Shaping a minibinder against a VOC domain protein

The target was a VOC domain-containing protein from the Parcubacteria group, or possibly one domain of it. Its site lay mostly on beta strands, bordered by loops and a helix.

Target sequence: MIAHVSIHVLNYEKSKDFYTKALAPLGYEVVMDMSQHKVTGFGVKGMPDFWIIERKENSGGEHAAILVGDKSMVDKFYKAALEAGGKDNGAPGIREEYSPDYYAAFIFDLDGNNIEAVCFK

Starting minibinder, 69 residues: RKNKKRRYITVTEPVYYLIVGDDKLLVIDENGKVDVYNAEGVDEIVVTDSEGRRFLADVETGEWRELPQ

Predicted complex (target, then binder):
Amino acid sequence: MIAHVSIHVLNYEKSKDFYTKALAPLGYEVVMDMSQHKVTGFGVKGMPDFWIIERKENSGGEHAAILVGDKSMVDKFYKAALEAGGKDNGAPGIREEYSPDYYAAFIFDLDGNNIEAVCFK
Amino acid sequence: RKNKKRRYITVTEPVYYLIVGDDKLLVIDENGKVDVYNAEGVDEIVVTDSEGRRFLADVETGEWRELPQ
């Protein structure tokens, strides 16, 4: 399990809004909000482990996976992310090519970063 | 040739997080105190905290790691 991850975004304000909505079904909320530095840390129970930071070059194209508790959370993440303006990159489902119990969904954020929610049944 | 510029920083508190972006380094302690350092034109930053731990931050990639003592 990754202790934390940073995702580079082109527009901090737009991406903060996107991730606030997309990560909410996973129980994530803003834990550290450093808007003057264009940085926000999202987390659960006050522990920031998903960070966004604005970078005007080379943003987008990164990948992060979030381990979640059950299939319902995967489904809710996918739906919320699309509603927040993300793009489909893989609807919720079993990924047997990874393992028999791998249930995941994939979306592109506003900058083309590949964000995955995954659980193991 | 070696062209990497390295900057050395000593902080007064334990380091909790290192975040690199937009030509700067953010050093965050357990209490959420943020110190910001200029990383413009710098390739790597070595941070030494008050406990003597050393961290290497790569400005280009945003990756960091703890260095052995």

All structures were computer models, and the effects on binding were predicted from them rather than measured. At each step a script made several swaps in the current lead, meaning the best design so far. Swapped residues below belong to the binder, and the residues they touched belong to the target.

Step 1 changed Ile19 to Ala and Trp64 to Met. Ile19, on the binder's second strand, rested against target Val39, Trp51 and Ile53, while Trp64, on the seventh, met His4. The modelled interaction got much weaker, with no reliable binding pose. Both side chains had shrunk, so lost nonpolar contact was a likely cause.

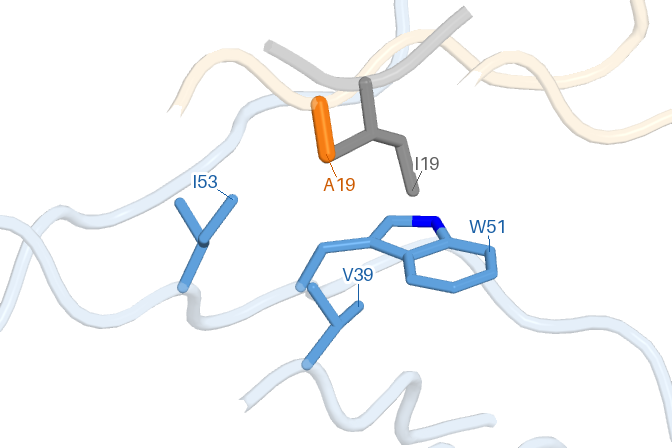
Ile19 to Ala beside target Val39, Trp51 and Ile53, with the old side chain gray, the new one orange and target residues blue. Dashes in these pictures mark polar contacts in a single prediction; the text goes by what most predictions agree on, which may be fewer bonds.

Step 2 swapped Lys24 to Gln and Leu26 to Asp on the third strand, where the lysine grazed target His37 and the leucine lay against it. The pair was predicted to weaken binding greatly. The binder's placement became uncertain, perhaps because a carboxylate is costly to shield from water.

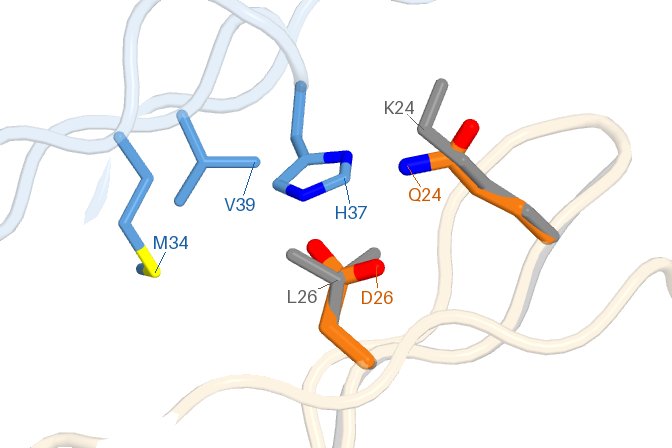
Leu26 to Asp and Lys24 to Gln, overlaid on the earlier pose near target Met34, His37 and Val39.

In step 3, Tyr17 to Ile came with Gly21 to Lys. The second-strand tyrosine contacted target His4 and Trp51, and the loop glycine brushed Ile53 and Glu54. The modelled interaction got weaker. No dependable pose emerged to show which swap was responsible.

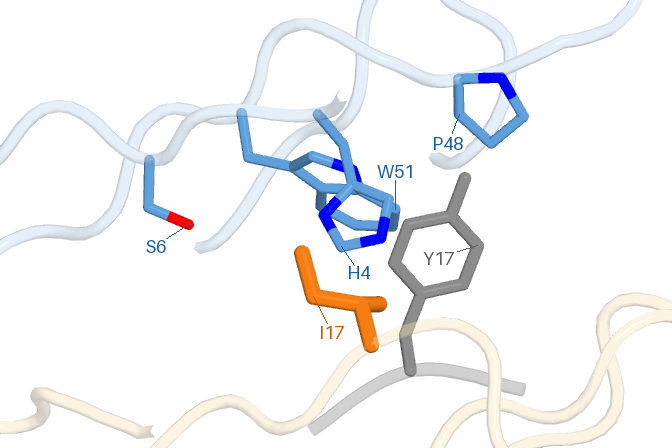
Tyr17 to Ile near target His4, Ser6, Pro48 and Trp51.

Step 4 introduced three rings: Gly21 to Phe, Leu26 to Tyr and Ile28 to Phe. The glycine lay near target Ile53, the leucine against His37, and the third-strand isoleucine against Met34 and Trp51. These swaps were predicted to weaken binding. Added bulk may have crowded the interface, though the pose was too uncertain to tell.

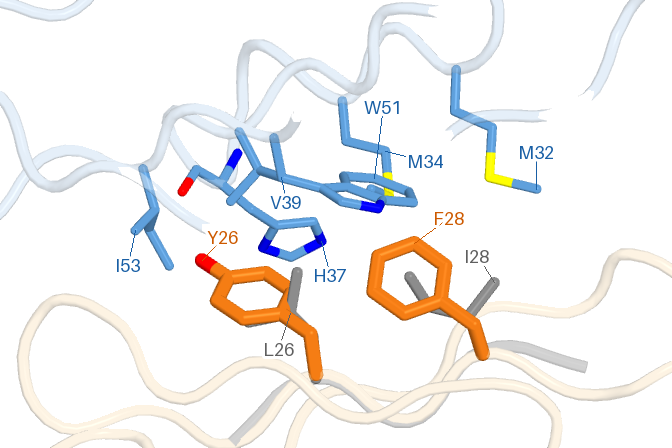
Ile28 to Phe and Leu26 to Tyr, overlaid on the earlier pose near target Met34, His37 and Trp51.

Step 5 combined Tyr16 to Glu, Val34 to Ile and Val36 to Ile. Tyr16 skimmed target Pro48; on the fourth strand, Val34 met target Met34 and His37, and Val36 just reached His37. The modelled interaction weakened and had no clear geometry. Either trading a ring for a charge or enlarging the valines could have contributed.

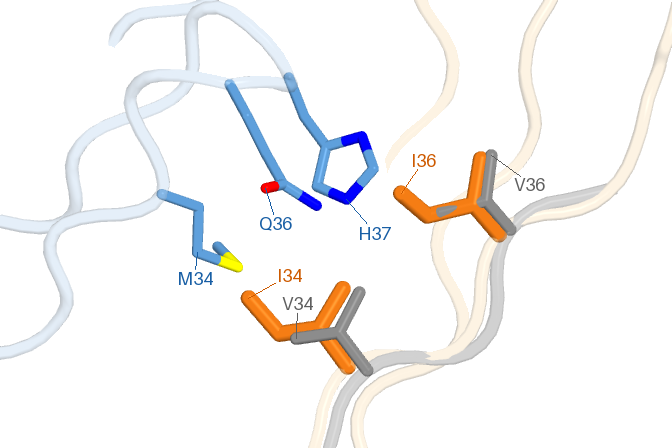
Val34 to Ile and Val36 to Ile, overlaid on the earlier pose near target Met34, Gln36 and His37.

Step 6 tried Gly21 to Arg, Val34 to Ile and Glu60 to Ser. The first two sat by target Ile53 and Met34 respectively, and Glu60, in a loop, made a backbone hydrogen bond to Arg55. Predicted binding weakened, without a trustworthy pose. Serine could offer the same backbone bond, so that contact gave no obvious explanation.

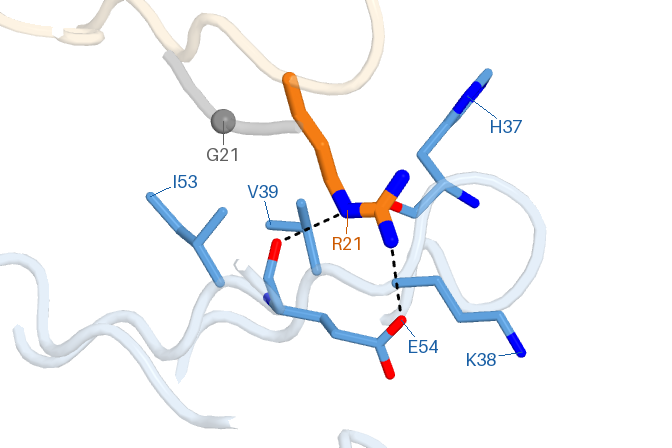
Gly21 to Arg near target Val39, Ile53 and Glu54.

Step 7 took Leu26 to Met and Glu60 to Leu, altering residues that touched target His37 and Arg55 respectively. The modelled interaction became far weaker, and the binder could not be placed reliably. Flexible methionine may have fitted less snugly, or the loop may have tolerated a greasy side chain poorly.

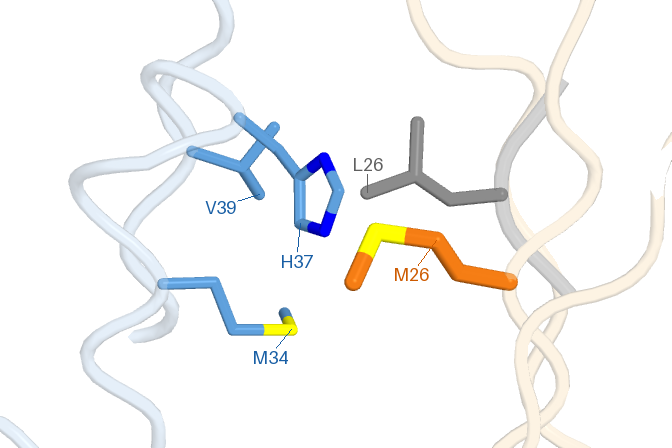
Leu26 to Met near target Met34, His37 and Val39.

Step 8 changed Tyr17 to Ile, Lys24 to Arg and Ile28 to Thr. Tyr17 and Ile28 both leaned on target Trp51, while Lys24 lightly touched His37. The set was predicted to weaken binding sharply. No firm pose resulted; one possibility was that small, polar threonine suited the surface of Met34 and Trp51 poorly.

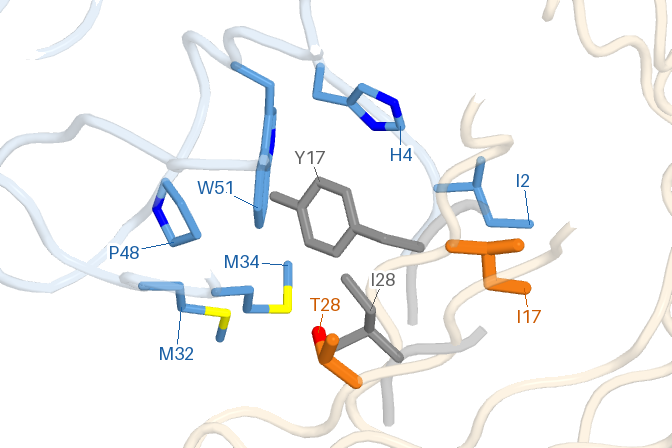
Tyr17 to Ile and Ile28 to Thr near target His4, Met34 and Trp51.

Step 9 brought Tyr17 to His, Lys24 to Gln and Val34 to Trp. Tyr17 lay on target His4 and Trp51, Lys24 near His37, and Val34 on Met34 and His37. A much weaker modelled interaction left the starting design as the current lead. The pose was unresolved, but tryptophan may have been too large for valine's place.

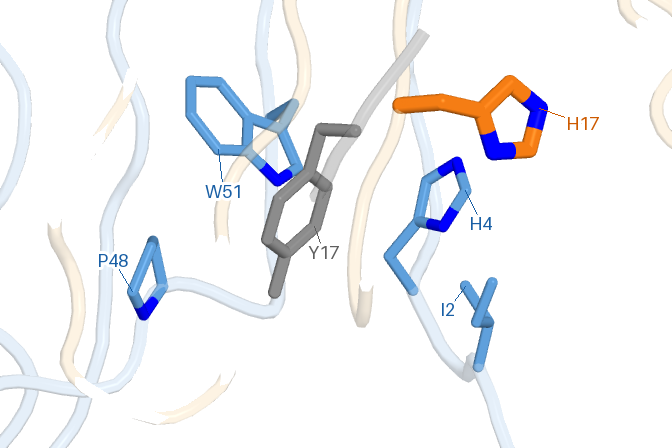
Tyr17 to His near target Ile2, His4, Pro48 and Trp51.

Step 10 paired Tyr17 to His with Leu18 to Ile. Unlike Tyr17, with its contacts to target His4 and Trp51, Leu18 had no consistent partner. The pair was predicted to strengthen binding, and both swaps entered the current lead. His17 kept the packing and added hydrogen bonds to Ser6 and the His4 backbone, while Ile18 grazed Ser6. Binder Tyr16 gained a hydrogen bond to the Pro48 backbone, and binder Val20 and Gly21 gained backbone bonds to Arg55, although Ile28 left Met34. The second strand seemed to have seated better, suggesting that histidine alone did not explain step 9.

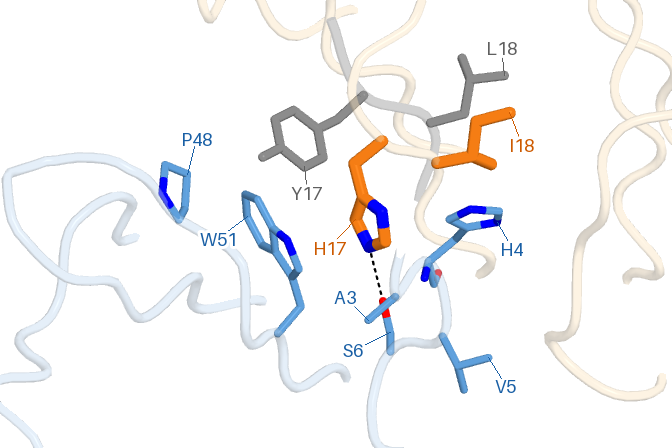
Tyr17 to His and Leu18 to Ile near target His4, Ser6 and Trp51.

Step 11 swapped Ile19 to Phe and Asp22 to Trp. Ile19 covered target Val39, Trp51 and Ile53, while Asp22, in a loop, formed a salt bridge with Arg55 and a hydrogen bond to the Lys56 backbone. The modelled interaction got far weaker, with no credible pose. Tryptophan could not pair charges with arginine, and phenylalanine may have overfilled the nonpolar patch.

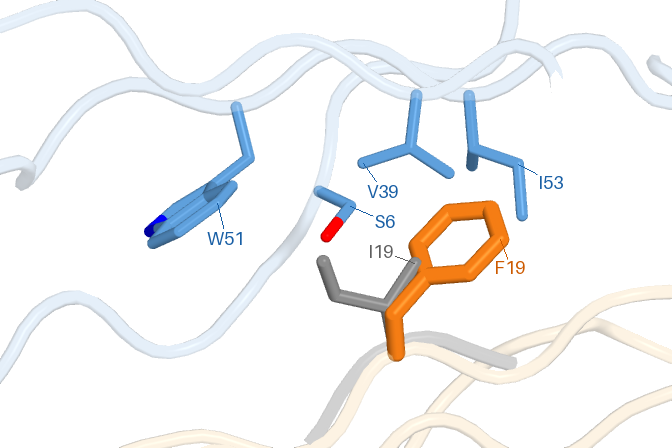
Ile19 to Phe, overlaid on the earlier pose near target Val39, Trp51 and Ile53.

Step 12 changed His17 to Phe, Ile18 to Leu and Asn38 to Asp. His17 bonded to target His4 and Ser6, Ile18 brushed Ser6, and fourth-strand Asn38 had no regular partner. Binding was predicted to weaken greatly, and the pose was doubtful. Phenylalanine could not make histidine's side-chain hydrogen bonds, but its bulk or the other swaps could equally have mattered.

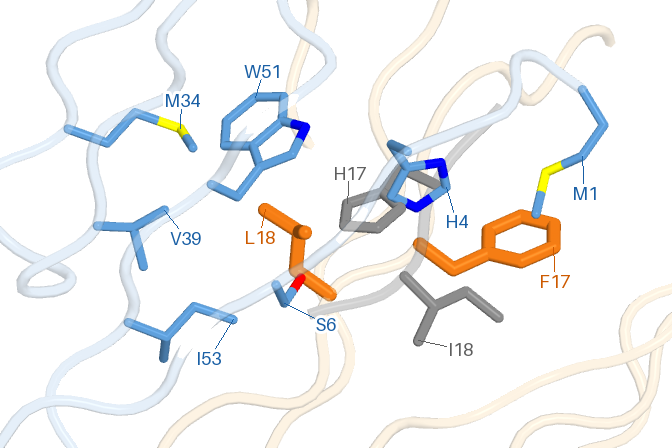
His17 to Phe and Ile18 to Leu near target His4, Ser6 and Trp51.

Step 13 combined Ile19 to Pro, Asp22 to Glu and Leu26 to Tyr. The old residues met, respectively, the patch around target Trp51, the Arg55 loop, and Met34 with His37. The modelled interaction weakened severely, leaving the binder's position unclear. Proline lacks a backbone amide hydrogen and may have distorted the second strand.

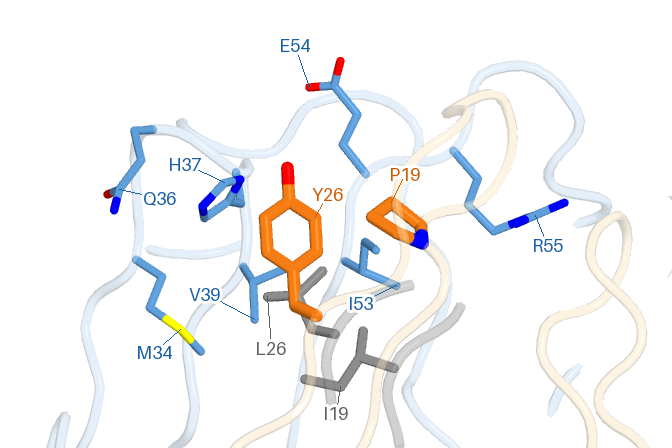
Leu26 to Tyr and Ile19 to Pro, overlaid on the earlier pose near target Met34, His37, Val39 and Ile53.

Step 14 took Gly21 to Thr, Asp29 to Phe and Arg65 to His. Gly21 made a backbone hydrogen bond to target Arg55; the others, on the third and seventh strands, had no lasting contact. Together they were predicted to strengthen binding greatly, and all three joined the current lead. Thr21 kept the backbone bond and added packing against Ile53, while Phe29 and His65 remained without steady partners. Binder Tyr16 gained contact with Ile2 and Pro48 and a backbone bond to His4, though Asp22 lost its salt bridge and Lys24 released His37. Threonine's added contact was a plausible contributor, but no variant isolated it.

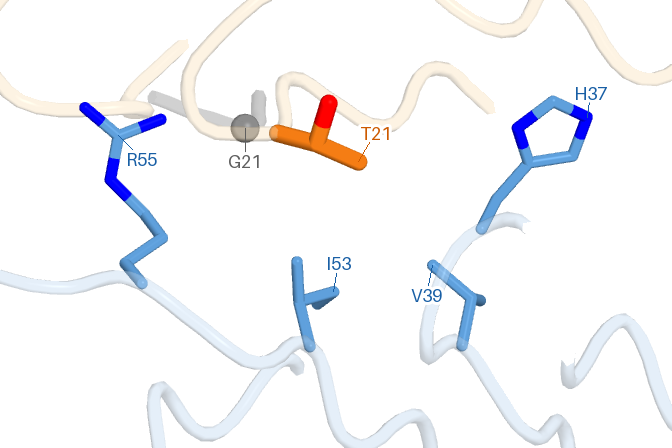
Gly21 to Thr near target His37, Val39, Ile53 and Arg55.

Step 15 swapped Thr10 to Asn and His17 to Val. First-strand Thr10 had no stable contact, whereas His17 lay against target His4 and Trp51 and hydrogen-bonded to Ser6. The modelled interaction got stronger, and this became the current lead. Asn10 likewise found no partner, and Val17 kept both packing contacts without the Ser6 bond, which therefore appeared dispensable. Valine's preference for strands may have helped, although the similar isoleucine had fared poorly here alongside other swaps.

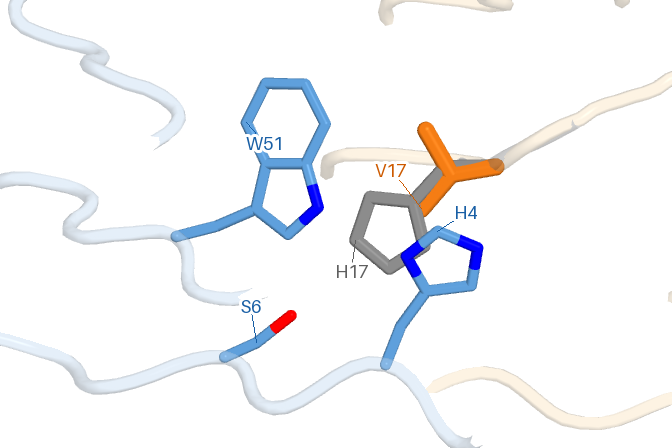
His17 to Val near target His4, Ser6 and Trp51.

Step 16 changed Tyr16 to Leu and Gly62 to Glu. Tyr16 nestled against target His4, Met47 and Pro48, with hydrogen bonds to His4 and Pro48; seventh-strand Gly62 skimmed His8 and Arg55. The pair was predicted to weaken binding substantially. Leu16 retained only a faint touch on Pro48. The new glutamate made a backbone bond to His8 and met Arg55, but binder Val20 and Thr21 lost their bonds to that arginine. Losing the tyrosine's network probably outweighed the gains.

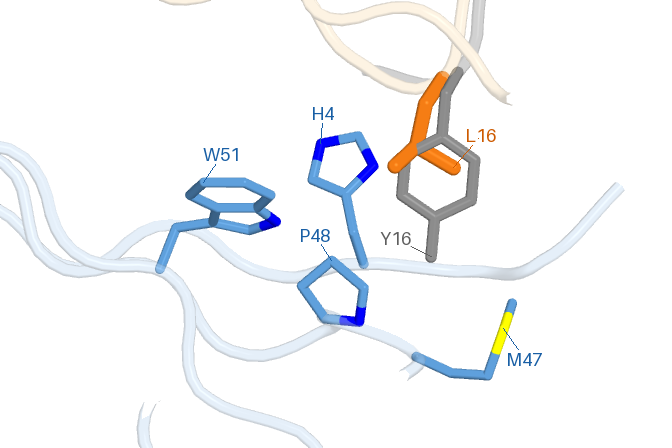
Tyr16 to Leu near target His4, Met47, Pro48 and Trp51.

Step 17 tried Tyr16 to Phe, Ile19 to Tyr and Ile28 to Pro. Tyr16 bonded to the target's Pro48 backbone, Ile19 covered Val39, Trp51 and Ile53, and Ile28 met Met32 and Trp51. The modelled interaction got much weaker, and no convincing pose remained. A missing hydroxyl, an oversized ring and a proline within a strand were all possible causes.

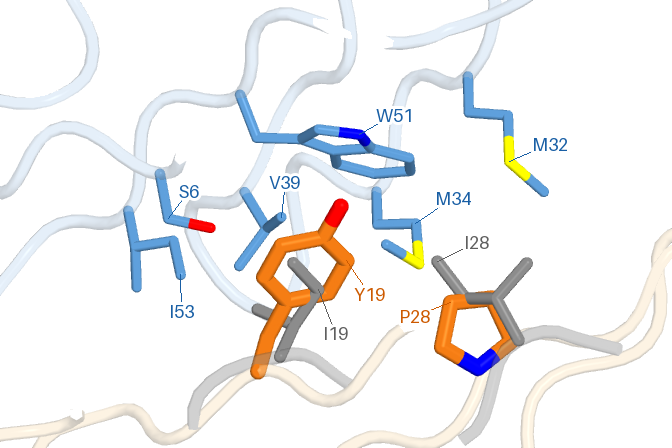
Ile19 to Tyr and Ile28 to Pro near target Met32, Val39, Trp51 and Ile53.

Step 18 swapped Thr21 to Ile and Val59 to Ala. Both loop residues made backbone hydrogen bonds to target Arg55, and Thr21 also touched Ile53. These swaps were predicted to weaken binding greatly. Ile21 spread onto Lys38, Val39 and Ile53, but Ala59 lost steady contact, and binder residues 20 to 22 let go of Arg55 and Lys56. The larger, greasier side chain may have drawn its loop away from those hydrogen bonds.

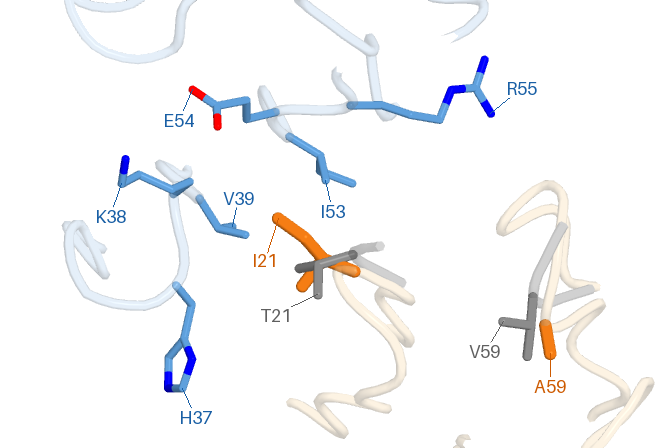
Thr21 to Ile and Val59 to Ala near target Lys38, Val39, Ile53 and Arg55.

The best design overall came from step 15, with a confidently modelled interface and much stronger predicted binding than the start. It carried Thr10 to Asn, Tyr17 to Val, Leu18 to Ile, Gly21 to Thr, Asp29 to Phe and Arg65 to His.

Final sequence: RKNKKRRYINVTEPVYVIIVTDDKLLVIFENGKVDVYNAEGVDEIVVTDSEGRRFLADVETGEWHELPQ

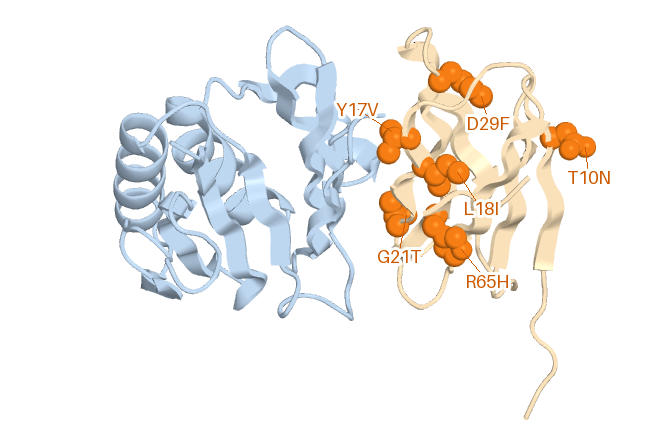
The whole final complex, with the target pale blue, the binder pale orange and side chains that differ from the start as orange spheres.

The predictions favored an interface built on the binder's second strand. There, tyrosine at 16 offered both a ring and a hydrogen bond to the target's Pro48 region, compact valine at 17 met His4 and Trp51, and isoleucine at 19 covered Val39, Trp51 and Ile53. Alongside, the binder's aliphatic Leu26, Ile28, Val34 and Val36 lay across target Met32, Met34, His37 and Trp51. The predictions also favored backbone hydrogen bonds to target Arg55 from binder positions 20, 21, 59 and 60, with a small threonine at 21 and an aspartate at 22, whose salt bridge was present again in the final model.

Disfavored designs put proline in the contacting strands, replaced the aliphatic residues with rings or polar groups, shrank Ile19, removed Tyr16, or traded the Arg55 bonds for extra nonpolar contact. Because swaps always came in groups, each of these preferences remained an inference.